Mutations in a minibinder against a four-helix bundle protein

The target was a four-helix bundle protein, or possibly one domain of it, from an unclassified member of candidate division NC10.

Target sequence: MAFRFERLEIWNLAVDFASHVYEVTEDFPRSEVFGLRSDIRRAGNSVPLNIGEGAGRGSKKDFARFLDIAMGSLYEVVTGMAIALKRRYVTTADYRAIYDEAEILAKKLTRFQATLTPSPKGEA

Starting binder sequence: SVEDAFKHFLRMFSRHLEFDLRTFRREAKKGNLDAEDLKAFLRNVVRTFRREFEILLKQVRDEEEDEEEEEE

Structure prediction before any mutation:
């Protein structure tokens, strides 16, 4: 039996996103192995981890809070990749690919989160 | 709850530390580690702790705000 979060589109996209982060950061210089590379990878991994933890919570309010944490980690990846681009650690193409993935995932996270805490008028 | 926020902090910090330790061990096996690498690794551990600690503090503030709303 698959865990509930494994059926979530946002979780699967977040896992793919985290994997892509590992690919684009693999060739960072040695001086960044415990610096910027680690920071970006940590943030990338936090996205699916927090979605998964939130999905295991008994309340929609708690789930929404973990999605907020996941969203923050997503923005951290984008910021770290922007720094990496300025430092010429990544290509413009890799930066844009991560940025576009992050933007799509952010929109889906926001939409999913809205289903957890719908407007009172929306439920009537 | 505050307890749930603390457990989340422990899980996330532990996972990130495990990833960093695996990286450190791989570099050690290659014979690539020097004193600057150790310093960078340790600074990274401190940064990770601070990040997760700030998330914990936000979750604790959110719990306090929820309790205040319920008391009104």
């Amino acid at each position: 039996m698959a865990f509930r979060f494994e059926r979530l589109e946002i979780w699967n996209l977040a896992v793919d996103f985290a994997s892509h982060v590992y690919e684009v950061t693999e060739d960072f210089p040695r001086s960044e192995v415990f610096g910027l590379r680690s920071d970006i990878r940590r943030a990338g991994n936090s996205v699916p981890l927090n979605i998964g933890e939130g999905a295991g919570r008994g309340s929609k309010k708690d789930f929404a809070r973990f999605l907020d944490i996941a969203m923050g980690s997503l923005y951290e990846v984008v910021t770290g990749m922007a720094i990496a681009l300025k430092r010429r650690y990544v290509t413009t193409a890799d930066y844009r690919a991560i940025y576009d993935e992050a933007e799509i995932l952010a929109k889906k996270l926001t939409r999913f989160q809205a289903t957890l805490t719908p407007s009172p008028k929306g439920e009537a | 709850s505050v307890e749930d926020a603390f457990k989340h902090f422990l899980r996330m910090f532990s996972r990130h530390l495990e990833f960093d330790l695996r990286t450190f061990r791989r570099e050690a096996k290659k014979g690539n580690l020097d004193a600057e690498d150790l310093k960078a690794f340790l600074r990274n551990v401190v940064r990770t702790f601070r990040r997760e600690f700030e998330i914990l503090l936000k979750q604790v503030r959110d719990e306090e705000e929820d309790e205040e709303e319920e008391e009104e």

All structures and effects described here were computed, and none was measured experimentally.

1. Ile55Pro replaced a residue in the binder's second helix that rested against target Ile69. Predicted affinity fell sharply, and the mutant could not be placed reliably on the target. Proline lacks the backbone NH needed for helical hydrogen bonding, so it probably distorted the helix as well as removing a hydrophobic contact. The starting sequence remained the parent.

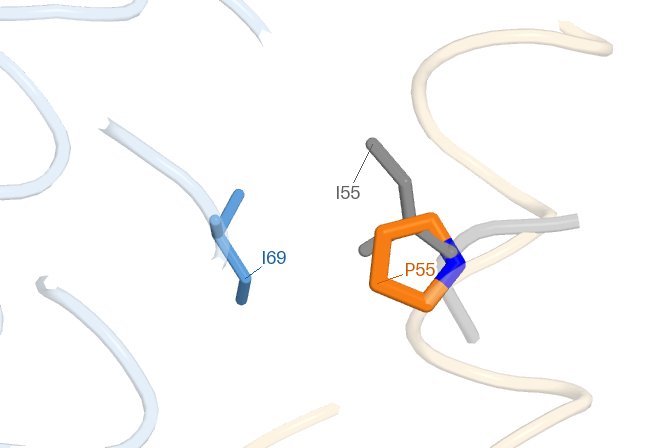
Ile55Pro near target Ile69, with the mutant laid onto the parent's pose, the old side chain in gray, the new one in orange and the target residue in blue. The close-ups each come from a single predicted structure, whose polar contacts are dashed; a bond that most other predictions lack is treated as absent in the text.

2. Asn32Gln lengthened a binder loop residue whose backbone was hydrogen-bonded to target Arg30. Predicted binding was unchanged, and the mutation was not kept. Gln32 made the same bond, as might be expected for a contact that did not use the side chain.

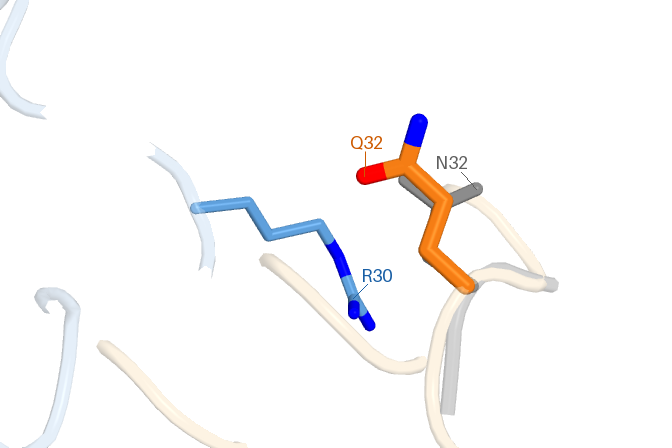
Asn32Gln with target Arg30.

3. Asp4Ala, Glu27Arg and Arg47Lys were introduced together. In the binder's first helix, Asp4 and Glu27 had formed salt bridges with target Arg57 and Arg30, respectively. In the second, Arg47 had paired with target Asp39 and bonded to the backbone of target Phe34. The mutant ranked lower and was discarded. Ala4 only grazed Arg57, Lys47 kept the salt bridge without the backbone bond, and Arg27 met target Val33 but brought a positive charge close to Arg30. Poorer charge matching was a plausible cause, although the mutations were not separated.

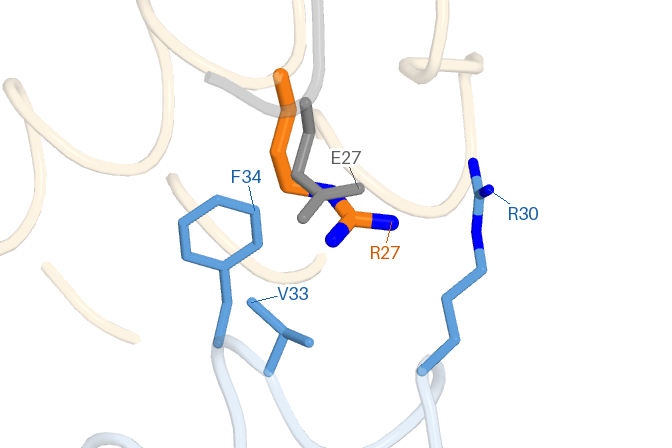
Glu27Arg with target Arg30, Val33 and Phe34.

4. The next mutant combined Arg51Val, Gln59Leu and Glu72Gln. On the binder's second helix, Arg51 had paired with target Glu76 while lying against the like-charged target Arg42, and Gln59 had touched target Ile69. Glu72, at the binder's end, had no persistent contact. Predicted affinity increased, and this mutant became the parent sequence. Val51 made little contact with Arg42, Leu59 lay against both Phe66 and Ile69 of the target, and Gln72 stayed free. Relief of repulsion, better hydrophobic packing or both may have contributed.

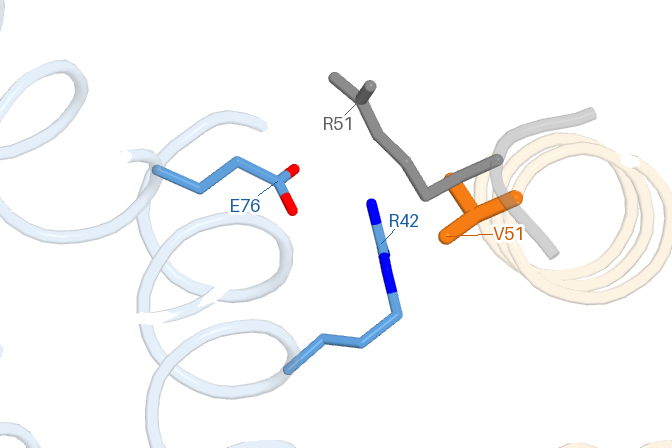
Arg51Val with target Arg42 and Glu76.

5. Asp62Tyr removed a salt bridge between the binder's second helix and target Arg65. Predicted binding improved, and the mutation was carried forward. Tyr62 lay against Arg65, and binder Glu63 was no longer close to the like-charged target Asp62. An aromatic ring can pack well along an arginine, and removing one charge from this very acidic stretch of the binder may also have helped.

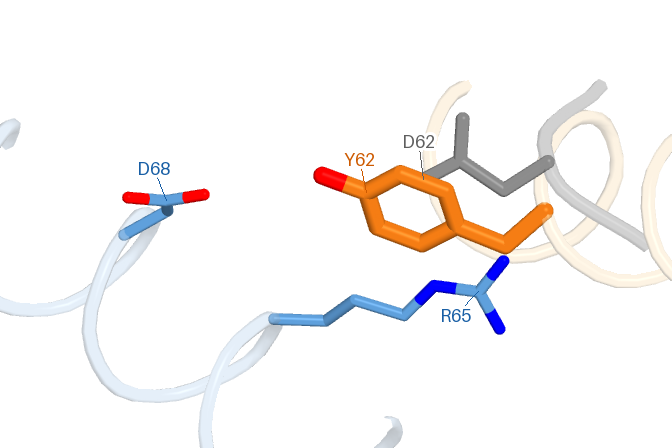
Asp62Tyr with target Arg65 and Asp68.

6. Asp20Leu replaced a first-helix residue that was hydrogen-bonded to target Ser38. Predicted affinity rose, and Leu20 joined the parent sequence. The leucine only brushed target Phe34 and Ser38. Binder Asn44 exchanged its bond to Ser38 for bonds to target Asp39 and the Phe34 backbone, which binder Arg47 released. Leucine's own contacts hardly explained the gain, which may have come from this rearrangement or from no longer holding a charge near the phenyl ring.

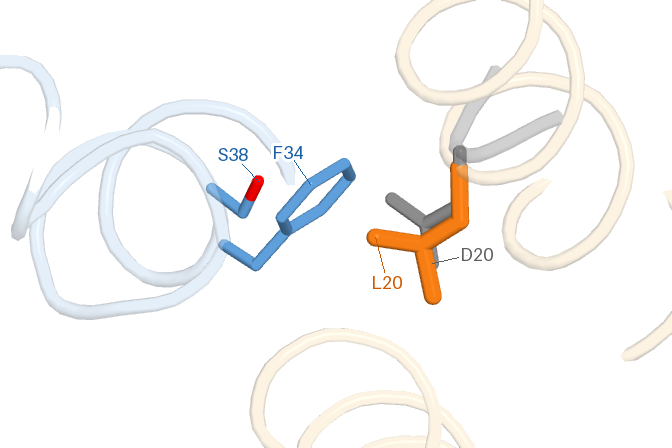
Asp20Leu with target Phe34 and Ser38.

7. Met12His was paired with Lys58Arg. Met12, in the binder's first helix, had rested on target Ser46 and Leu49, whereas Lys58, in the second, had no lasting partner. The pair was expected to hurt binding and was dropped. His12 kept the Leu49 contact and hydrogen-bonded to target Glu53 but left Ser46, while Arg58 reached target Ile69. Binder Phe19 also lost contact with target Asn45. A rigid, polar ring may have fitted less well than flexible methionine, though either mutation could have been responsible.

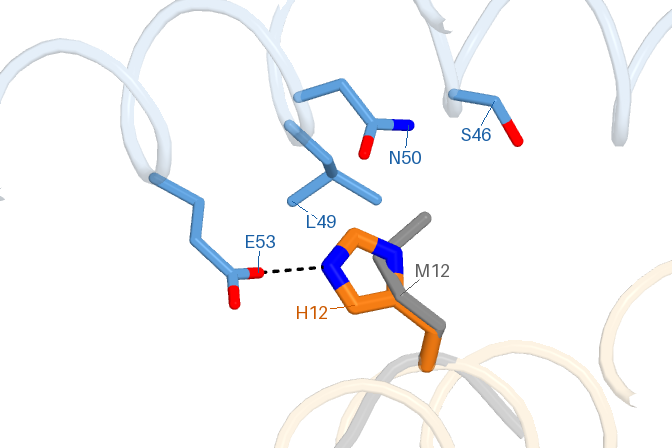
Met12His with target Ser46, Leu49, Asn50 and Glu53.

8. His8Tyr altered a first-helix residue that bonded to target Asn50 and lay against target Glu53 and Phe66. The mutant ranked level with the parent sequence, which was retained. Tyr8 reproduced these contacts, with some shifts in packing elsewhere. Either ring, each able to hydrogen-bond, appeared to suit this site.

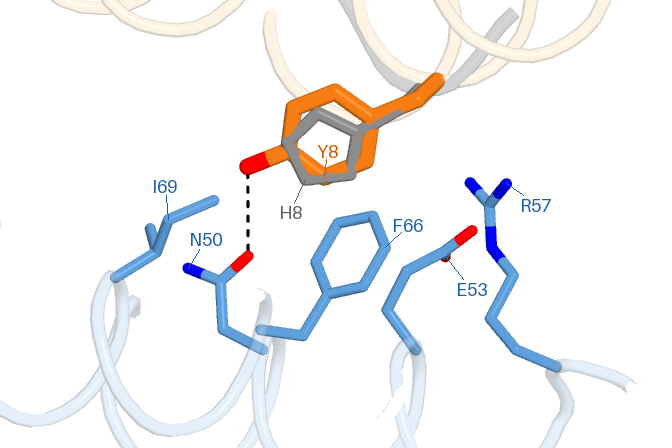
His8Tyr with target Asn50, Glu53, Arg57, Phe66 and Ile69.

9. Asp4Pro, Ala40Val and Phe41Tyr were made together. Binder Asp4 had by now only slight contact with target Arg57. In the second helix, Ala40 had grazed target Phe34 and Phe41 had rested against it. Predicted affinity decreased greatly, and the mutant was rejected. Pro4 stayed marginal, Val40 and Tyr41 both met Phe34, and binder Phe19 moved from target Asn45 to Tyr22 and Arg41. These contacts did not account for so large a loss. Crowding around Phe34 or a helix disturbed by proline were possible causes.

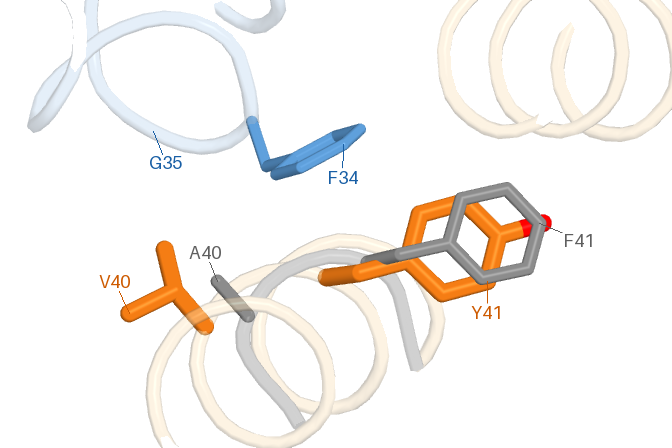
Ala40Val and Phe41Tyr with target Phe34 and Gly35.

10. Thr23Asp was combined with Lys58Arg. Thr23, in the binder's first helix, had touched target Phe34, and Lys58 had no stable contact. Predicted binding was essentially the same, so neither was adopted. Asp23 traded Phe34 for a salt bridge with target Arg37, perhaps an even exchange, and Arg58 only skimmed target Asp68 and Ile69.

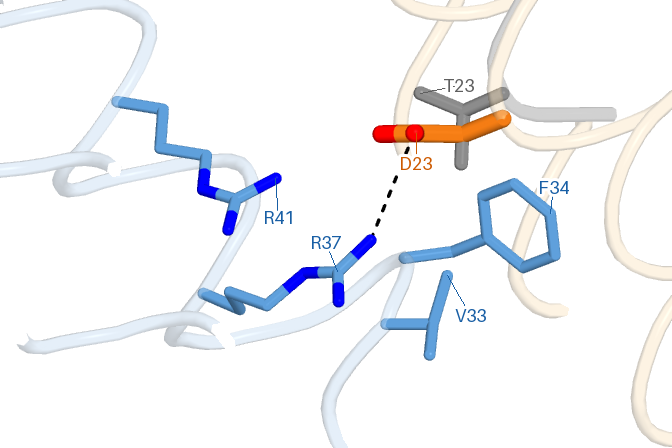
Thr23Asp with target Val33, Phe34, Arg37 and Arg41.

11. Asp4Glu accompanied Met12His, changing the binder residues that lightly touched target Arg57 and rested on target Ser46 and Leu49, respectively. Predicted binding was reduced, and the parent sequence stood. Glu4 formed a salt bridge with Arg57, while His12 again left Ser46 and bonded to target Glu53. Both mutants containing His12 ranked lower, which pointed to the loss of methionine's packing, although that mutation was never tested alone.

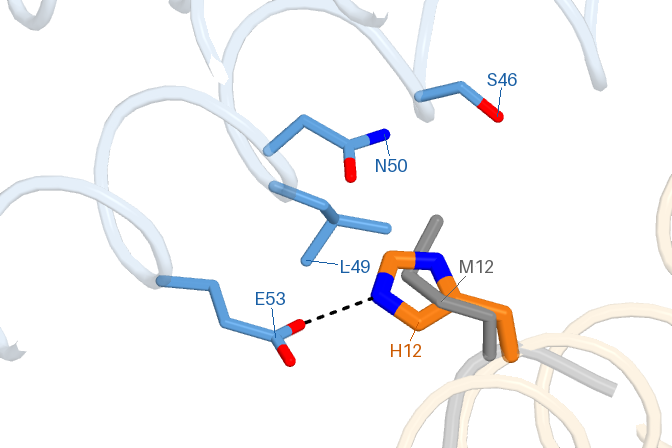
Met12His with target Ser46, Leu49, Asn50 and Glu53.

12. Arg15Phe and Asp37Met replaced two charged binder residues. Arg15, in the first helix, had lain against target Leu49, and Asp37, in the second, had formed a salt bridge with target Arg30. The combination was expected to help binding and became the parent sequence. Phe15 covered target Asn45 as well as Leu49, and Met37 lay against Arg30 and target Phe34. Binder Leu20 settled onto Phe34, binder Asp34 took over the salt bridge with Arg30, and binder Phe19 left Asn45. The pair probably buried more nonpolar surface while Arg30 kept an acidic partner.

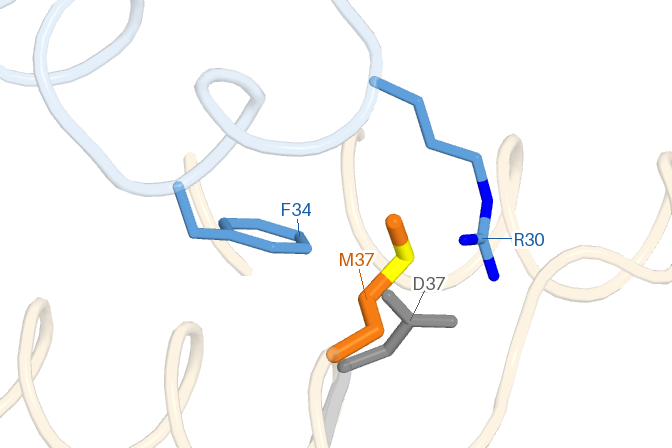
Asp37Met with target Arg30 and Phe34.

13. Leu33Ile and Val51Glu changed a binder loop residue and a second-helix residue that had only fleeting contact with target Arg30 and Arg42, respectively. Predicted affinity held steady, and the mutant was set aside. Ile33 had no regular partner. Glu51 paired with Arg42 but sat near target Glu76, and binder Glu65 lost its salt bridge with target Arg65. Attraction and repulsion may have cancelled at position 51.

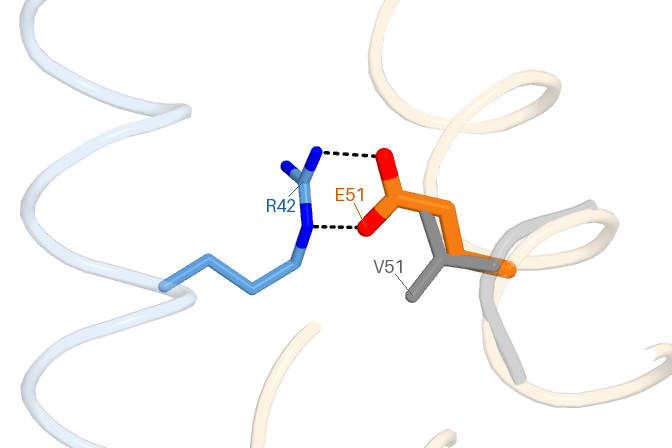
Val51Glu with target Arg42.

14. Phe15Lys, Thr48Ala and Asp66Asn were tested together. Binder Phe15 had covered target Asn45 and Leu49, and Thr48, in the second helix, had rested on target Arg42. Farther along that helix, Asp66 had paired with target Lys61 and Arg65 while lying near target Asp62. Predicted affinity fell, and the mutations were not retained. Lys15 touched only Leu49, Ala48 scarcely reached Arg42, and Asn66 made a hydrogen bond to Arg65 in place of the salt bridges. Lost packing and lost charge pairing could each have contributed.

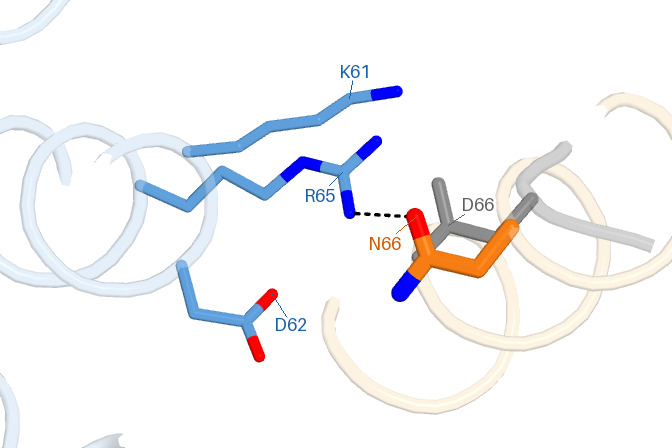
Asp66Asn with target Lys61, Asp62 and Arg65.

15. Phe15Ile changed only the binder residue lying over target Asn45 and Leu49. The mutant ranked about equal to the parent sequence, and Phe15 was kept. Ile15 retained Leu49, while binder Phe19 returned to Asn45. An aromatic ring thus seemed unnecessary when another hydrophobic side chain covered the leucine.

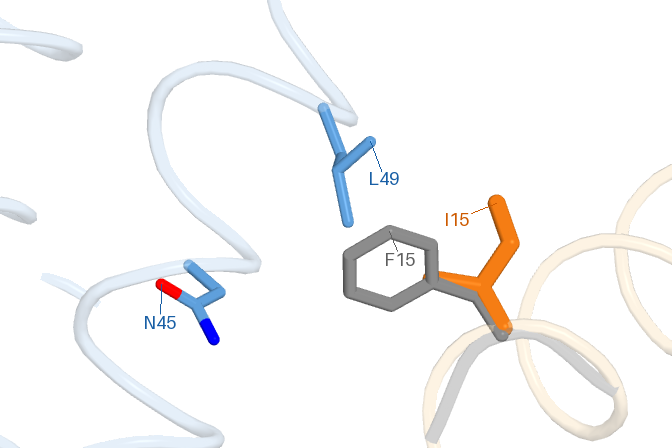
Phe15Ile with target Asn45 and Leu49.

16. Asn44Asp placed a charge on a second-helix residue that lay against target Phe34 and bonded to its backbone and to target Asp39. Predicted binding was little changed, and Asn44 was retained. Asp44 stayed against Phe34 but bonded to target Ser38 instead, and formed a salt bridge with target Arg42. Its closeness to the like-charged Asp39 probably offset that gain.

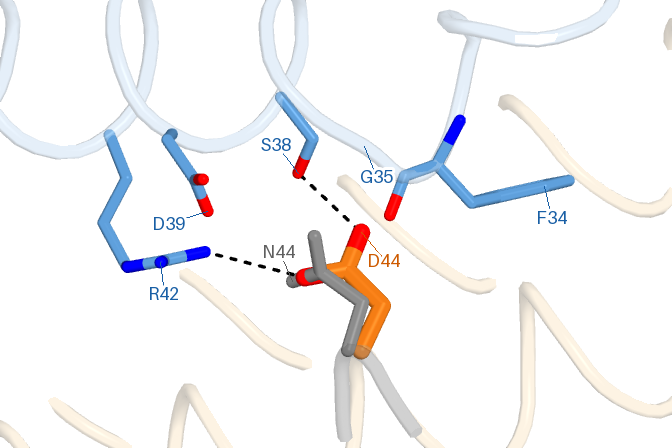
Asn44Asp with target Phe34, Gly35, Ser38, Asp39 and Arg42.

17. Glu69Asp shortened a residue near the end of the binder's second helix that paired with target Lys61. Predicted affinity was unaffected, and the parent sequence was kept. Asp69 preserved the salt bridge, suggesting that side-chain length mattered little here.

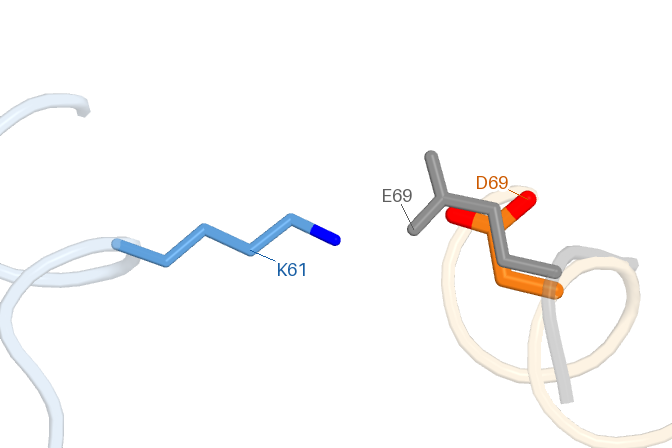
Glu69Asp with target Lys61.

The best design was mutant 12, which carried Arg15Phe, Asp20Leu, Asp37Met, Arg51Val, Gln59Leu, Asp62Tyr and Glu72Gln. It ranked far higher than the starting binder, and its interface was predicted with confidence.

Final binder sequence: SVEDAFKHFLRMFSFHLEFLLRTFRREAKKGNLDAEMLKAFLRNVVRTFRVEFEILLKLVRYEEEDEEEEEQ

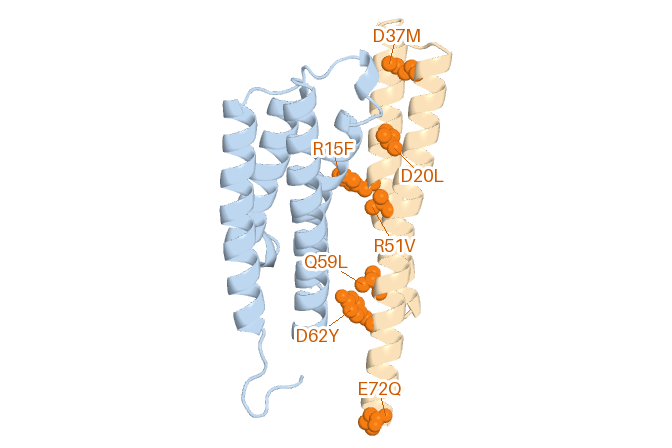
The final complex, with the target in pale blue, the binder in pale orange and side chains that differ from the start as orange spheres.

Overall, the predictions favored nonpolar cover for the target's exposed hydrophobic residues. Target Phe34 was surrounded by binder Leu20, Thr23, Phe24, Met37, Phe41 and Asn44. Target Leu49 was covered by Met12 and by Phe or Ile at position 15. Target Phe66 and Ile69 were met by Ile55, Leu59 and a hydrogen-bonding ring, His or Tyr, at position 8. Against target Arg65, tyrosine was preferred to aspartate at binder position 62.

Around these patches, the favored design placed acidic residues at binder positions 34, 65, 66 and 69 opposite target Arg30, Arg65 and Lys61, with binder Arg11 and Arg47 opposite target Glu53 and Asp39. Extra salt bridges brought no evident predicted gain, notably from positions 44 and 51, where the target presented both charges. The predictions argued most clearly against proline within the second helix. With less certainty, because the mutations came in groups, they also disfavored histidine at position 12, a positive charge facing target Arg30, added bulk at positions 40 and 41, and thinning the contacts made by positions 15, 48 and 66.